Interviewer: The target is a carbohydrate porin from Nitrobacteraceae: MPTRMVSHFASTIRRGSSGTLGPDKGIGFFARTSISPSDRNLISFYLDGGIQVSGFSAERPDDRFGIAMTYARISDGARGLDRDVQLFTGIQSPIRDFEAVLEMTYLAMVAPGVAVQPVFQYVMHPAGGAVDPNDATQTKRIKDAAVFGVRTTINF

The starting binder is a nanobody: EVQLLESGGGLVQAGDSLRLSCAASGRTSSIYYMGWFRQAPGKEREFVAAIDWLDGSTYYADSVKGRFTISRDNAKNTVYLQMNSLKPEDTAIYYCAAYVFIGPHIDTDPDFYDYWGQGTQVTVSS

Predicted starting complex, target first:
Amino acid sequence: MPTRMVSHFASTIRRGSSGTLGPDKGIGFFARTSISPSDRNLISFYLDGGIQVSGFSAERPDDRFGIAMTYARISDGARGLDRDVQLFTGIQSPIRDFEAVLEMTYLAMVAPGVAVQPVFQYVMHPAGGAVDPNDATQTKRIKDAAVFGVRTTINF
Amino acid sequence: EVQLLESGGGLVQAGDSLRLSCAASGRTSSIYYMGWFRQAPGKEREFVAAIDWLDGSTYYADSVKGRFTISRDNAKNTVYLQMNSLKPEDTAIYYCAAYVFIGPHIDTDPDFYDYWGQGTQVTVSS
């Protein structure tokens, strides 16, 4: 699972209030961003945001659906290091640029104390588009990844 | 729609232990994570610990790792914060909070928690 990153120097955090479709229903959303000095940090710009819908089923009123994405831009300093590696090795290795993640999940409350939660993630430019360690030429990026999982929780 | 009530705060000596409780009531089915935050005088509210309401996975701020333990009792809709080896730096008002957005990551930003308790004072004297 990719990890959210927040800078030490500056961040702008904004979370929107959820909307409501009825007493037990709602649409929520959030958005966050931060900016970091590129000479000391791997990530210079970070953005995430998402929406969640609930209360759309009378049969299972506690079910929820969520979509979120994150975007992390590799700093100019870290990209400069990547260019230096090209120069010293003579290899046209990748220069990292960004990582983006789309996340979708559904929380199904199928019975009292029983939840089933499929999760889908699509990771664009894993590790910022770093070189694939299995590529003998050292010129190809790690491929985008699709991650699919299901969490089942049973509580007494 | 969710109500949170903290208890268990007090005055203790450095090195002592203390256990906080947070009871949730109302529409507790909307809760996805429960967390503890703290606010020392003159400082901003900071993340302490969180627990996944469904599967019990736990997360801790670095400053409390190894000393604090968060746990839950779903039958009582209650989370606990066991605080061991307390330091004067742990002195703060401790707040229980509930987070409602589903996803694979916890959120340590207090602005993203929708429901809050009134807080309980923890004072650690040297």

How does it sit?

Designer: Every structure and outcome here is a prediction, untested by experiment. With each chain numbered sequentially, the binder's CDR3 loop lays F101, I102 and F112 against the target's strands. Around them, binder D52 and D55 form salt bridges with target R151, binder D107 with target R32, and binder D114 with target R15.

Interviewer: With that as the parent sequence, what does Y32M+D109N+D114E do?

Designer: It is predicted to diminish binding. Binder Y32 hydrogen-bonds to target Q117 and R151, whereas methionine, lacking the hydroxyl, rests against target R64 and L107. The pose shifts, binder E114 trades the salt bridge for a hydrogen bond to target T20, and position 109 stays peripheral. The lost polar links may explain the decline.

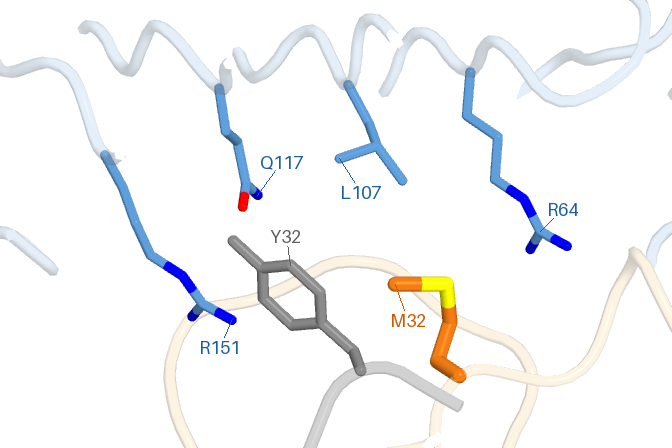
Y32M near target R64, L107, Q117 and R151, with the old side chain gray, the new orange and target residues blue. Only one of the repeated predictions is pictured each time, with dashes for its possible hydrogen bonds; the discussion ignores those that don't recur across predictions.

Interviewer: What about P104G+F112L?

Designer: The predicted effect is strongly negative, with no reliable placement for the binder. In the parent sequence, P104 touches target E103, and F112 nestles among target I13, R15, F30 and R32. Glycine may loosen the loop, while leucine offers less packing surface.

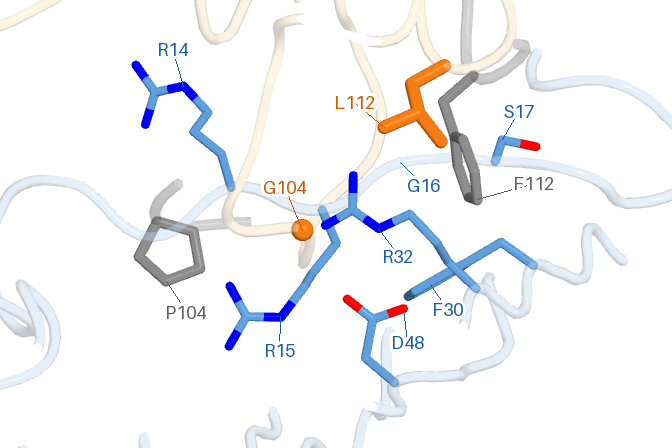
P104G+F112L near target R15, F30 and R32.

Interviewer: And I31T+I102P?

Designer: That is predicted to be very damaging, leaving the pose uncertain. Binder I31 only grazes target R64, but I102 contacts target R64, F65, G66, T105 and L107, and its backbone hydrogen-bonds to target Q52. Proline constrains the backbone and lacks an amide hydrogen, which could disrupt this arrangement.

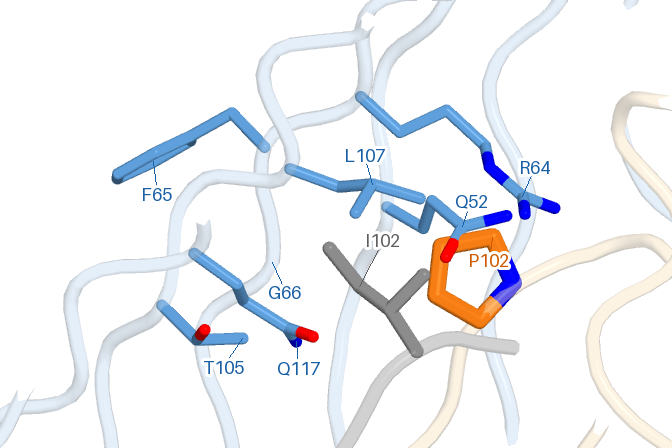
I102P overlaid on the parent pose, near target Q52, R64 and L107.

Interviewer: How does F101L+D111N fare?

Designer: It is predicted to diminish binding sharply, and no dependable pose emerges. Binder F101 spreads over target R15, G28, F29, F30 and Q52, while binder D111 makes only glancing contact. Losing the broad, flat ring seems the likelier cause, though neither mutation appears alone.

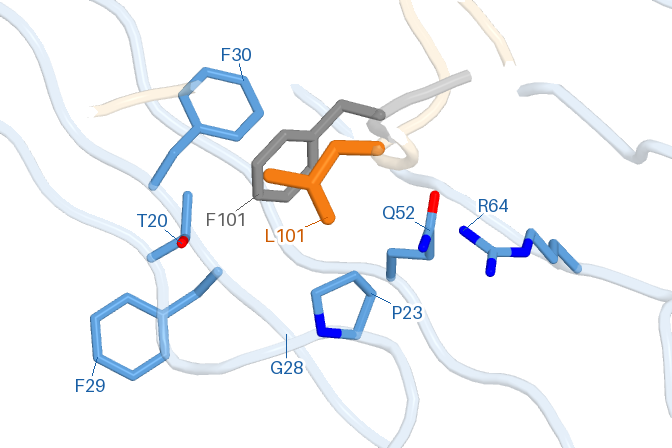
F101L near target G28, F29, F30 and Q52.

Interviewer: What happens with I102Y+D114L?

Designer: Predicted binding diminishes greatly, without a settled pose. Tyrosine may be too bulky for the isoleucine's place beside target G66 and T105, and leucine cannot keep the salt bridge to target R15.

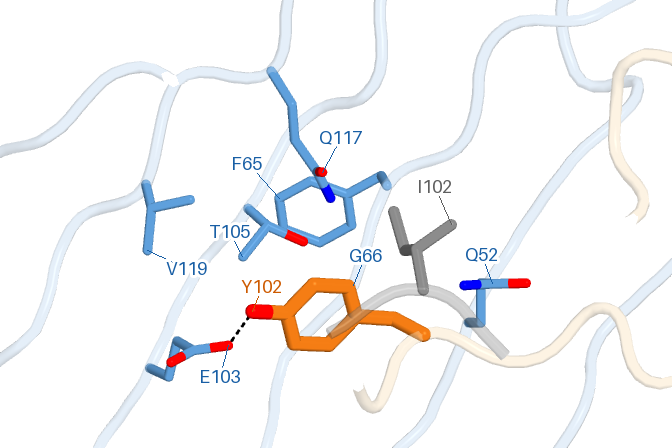
I102Y near target Q52, G66 and T105.

Interviewer: And Y59W+P104T+F112R?

Designer: This candidate is predicted to boost binding and becomes the parent sequence. Where proline merely touches target E103, threonine hydrogen-bonds to it through backbone and side chain, also bonding to target Q121 and touching V119. Binder R112 keeps contact with target F30 and R32, despite the latter's like charge, and position 59 makes no consistent contact before or after. As the pose shifts, binder D109 gains a salt bridge to target R32, while binder H105 leaves target R4. The new polar links plausibly help, but no single mutation can take the credit.

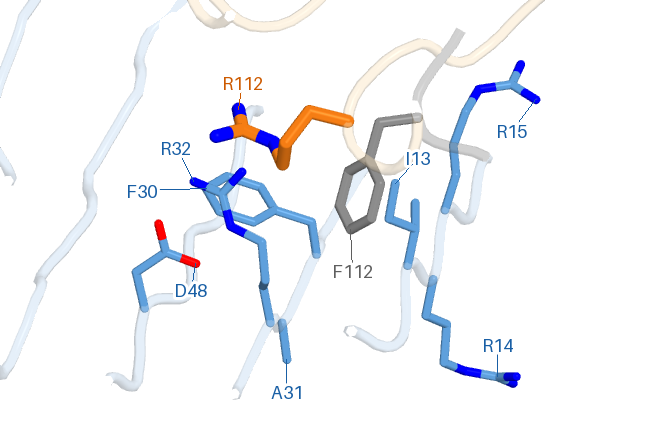
F112R near target F30, R32 and D48.

Interviewer: From there, what does D109G+R112K do?

Designer: Its predicted effect is negative. Glycine gives up the salt bridge to target R32. In a shifted pose, lysine leaves target F30 but pairs with target D48, and binder D114 pairs again with target R15. Those gains apparently fall short of the losses.

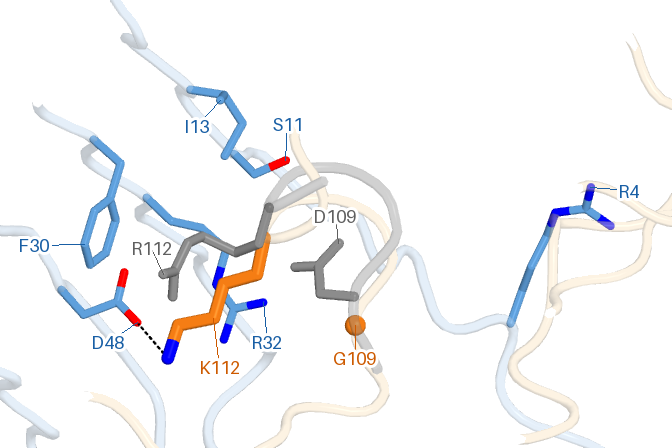
D109G+R112K near target F30, R32 and D48.

Interviewer: What about F101L+T104K?

Designer: It is predicted to be severely damaging, and the binder cannot be placed with confidence. The ring against target F29 and F30 goes, as does the hydroxyl bonding to target E103 and Q121. Lysine complements the glutamate's charge but may be too long here.

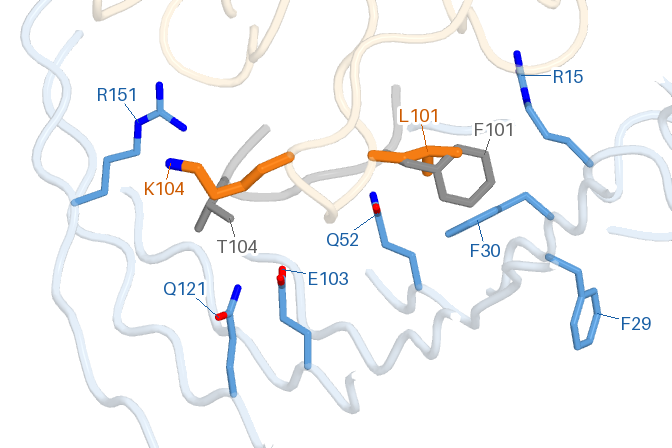
F101L+T104K near target F29, F30, E103 and Q121.

Interviewer: How about P110I+R112F?

Designer: The pair is predicted to diminish binding. The pose shifts, and phenylalanine keeps contact with target R32 but misses F30. Binder position 110 has no lasting target contact with either residue, so any effect there may come through loop shape.

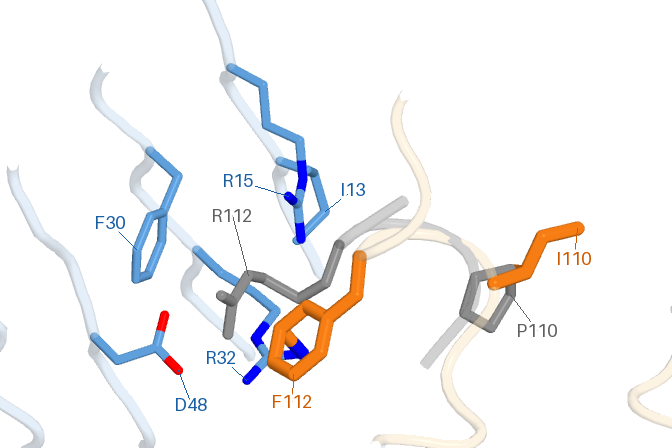
P110I+R112F near target F30, R32 and D48.

Interviewer: And R27N+Y32H+R112K?

Designer: The predicted effect is heavily negative, with no trustworthy pose. In the parent sequence, R27 hydrogen-bonds to the backbone of target D24, Y32 bonds to target Q117 and R151, and R112 lies against target F30 and R32. The shorter replacements may not reach as well.

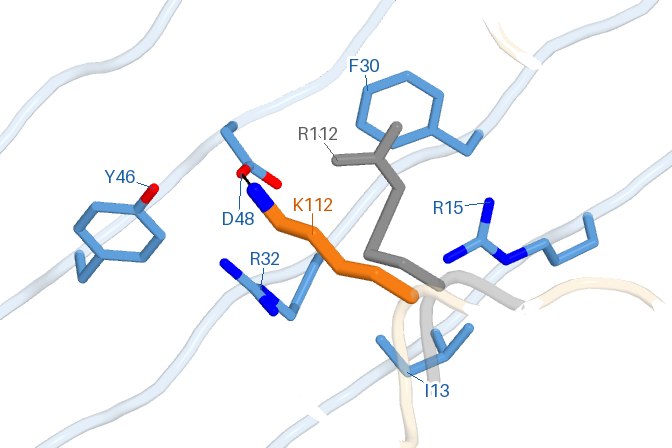
R112K near target F30, R32 and D48.

Interviewer: What comes of T104S+D111L?

Designer: It is predicted to be advantageous, so both mutations join the parent sequence. Serine keeps the hydrogen bonds to target E103 and Q121 without threonine's packing, suggesting that the hydroxyl matters more than the methyl. The pose shifts, and leucine meets target R14, where aspartate has no stable contact. Arginine's hydrocarbon stem can suit such a nonpolar partner, although either mutation could drive the gain.

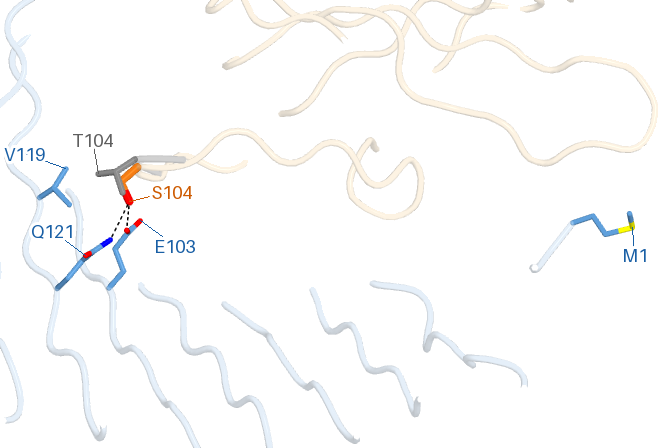
T104S near target E103, V119 and Q121.

Interviewer: How does I31A+S104R fare?

Designer: It is predicted to diminish binding steeply, leaving the pose unresolved. Alanine trims a side chain that only brushes target R64. Arginine, like lysine earlier, may crowd the spot where a small hydroxyl links target E103 and Q121.

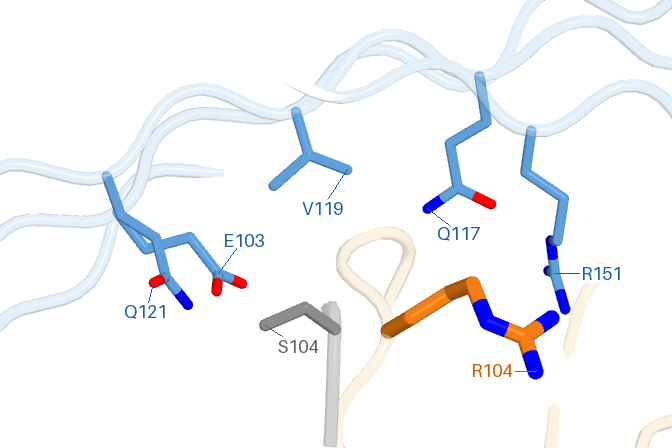
S104R overlaid on the parent pose, near target E103, Q121 and R151.

Interviewer: What about D55E+D109E?

Designer: This candidate is predicted to be very damaging. Binder E55 keeps the salt bridge to target R151 but loses contact with T153. Binder E109 only skims target R32, losing both packing and salt bridge. With charge unchanged, the extra length seems to be the problem.

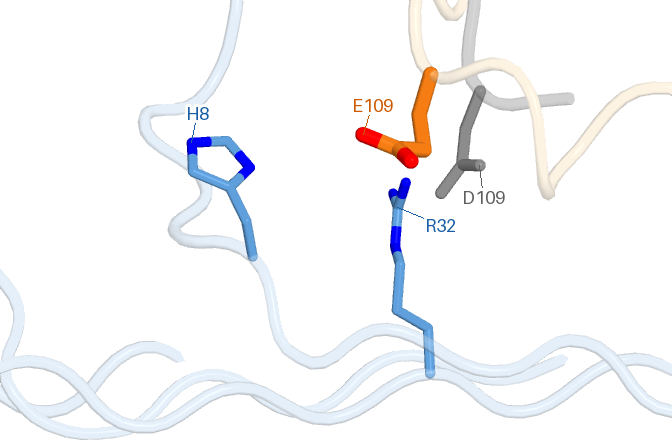
D109E near target H8 and R32.

Interviewer: And F101L+L111D+R112F?

Designer: A large negative effect is predicted. Binder L101 keeps target Q52 but loses G28, F29 and F30, and binder D111 hardly reaches target R14. Phenylalanine still touches target R32 but lacks arginine's contact with target F30 and the salt bridge it now makes to target D48. Binder D109 also loses its packing against target R32. Binder R27 pairs with target D62, and binder D107 escapes the like charge of target D48, but these apparently cannot compensate.

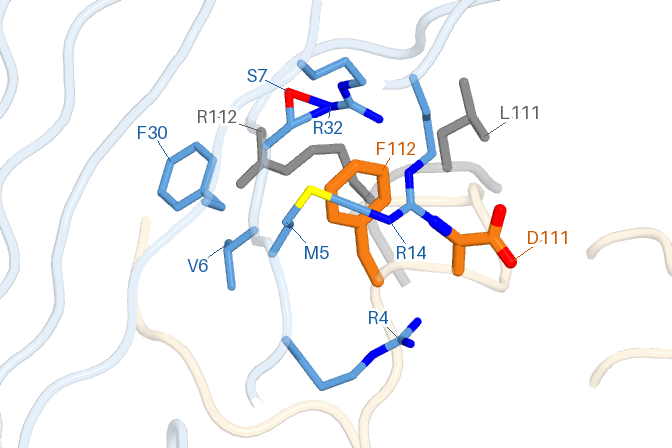
L111D+R112F near target R14, F30 and R32.

Interviewer: What does G103S+L111N do?

Designer: It is predicted to be damaging. Asparagine loses leucine's contact with target R14 and only grazes T12. Binder position 103 touches the target lightly either way, but neighboring I102 loses target Y106, perhaps because replacing glycine alters the loop.

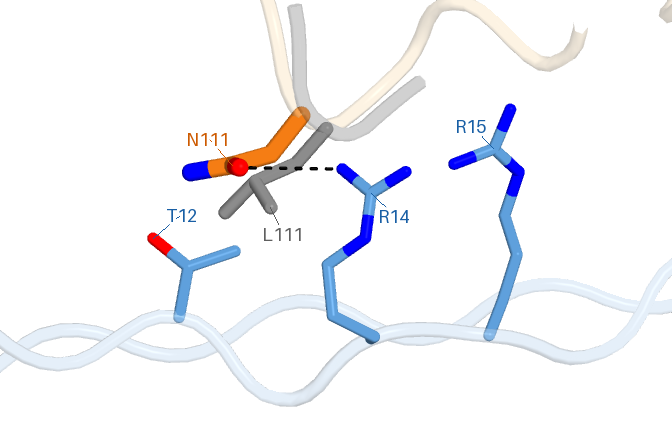
L111N near target T12, R14 and R15.

Interviewer: How about I31Y+D107Y?

Designer: Predicted binding diminishes markedly, with no convincing pose. Replacing binder D107 removes a salt bridge to target R32, even if it eases repulsion from target D48. Tyrosine at binder position 31 may also crowd target R64, which isoleucine only brushes.

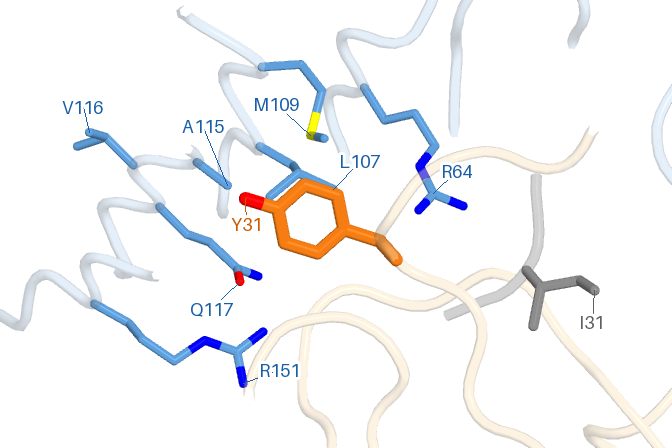
I31Y overlaid on the parent pose, near target R64, L107 and M109.

Interviewer: And S29H+D52W+L111W?

Designer: The predicted effect is strongly negative, and the binder's placement is unclear. Bulky rings replace residues that hydrogen-bond to target D62, pair with target R151 and lean on target R14. The contacts cannot tell which change matters most.

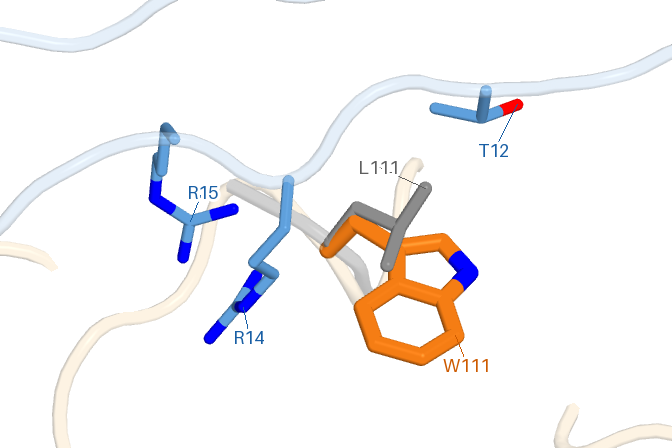
L111W overlaid on the parent pose, near target T12, R14 and R15.

Interviewer: Which candidate is best overall?

Designer: The one carrying Y59W+P104S+D111L+F112R relative to the start: EVQLLESGGGLVQAGDSLRLSCAASGRTSSIYYMGWFRQAPGKEREFVAAIDWLDGSTWYADSVKGRFTISRDNAKNTVYLQMNSLKPEDTAIYYCAAYVFIGSHIDTDPLRYDYWGQGTQVTVSS

Together these mutations are predicted to boost binding greatly, though confidence in the modelled interface is only moderate.

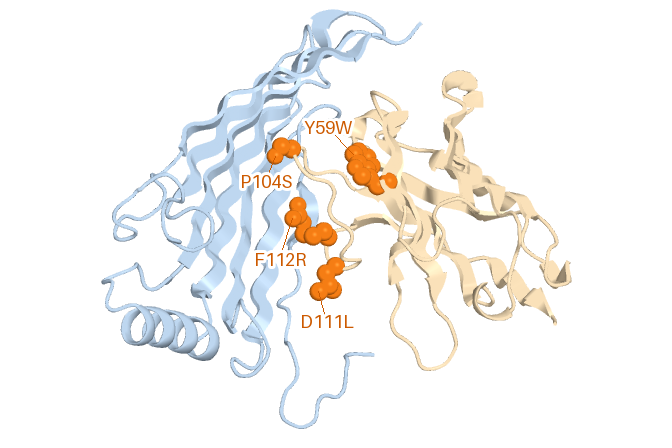
The whole final complex, with the target pale blue, the binder pale orange and side chains that differ from the start as orange spheres.

Interviewer: What does this target want from a binder?

Designer: The predictions favor a hydrophobic CDR3 core, with aromatic F101 over target G28 to F30, and I102 against target R64 to G66 and T105 to L107. Beside it, they favor a small hydroxyl side chain at binder 104 for target E103 and Q121, leucine at 111 for target R14, and arginine at 112 for target F30 and D48. Aspartates suit the target's arginines, with binder 52 and 55 facing R151, and 107 and 109 facing R32. Binder Y32 adds hydrogen bonds to target Q117 and R151.

Because the mutations come in groups, each preference is an inference. With that caution, the predictions argue against leucine at binder 101, proline or tyrosine at 102, glycine or long basic residues at 104, and lengthening or removing those aspartates.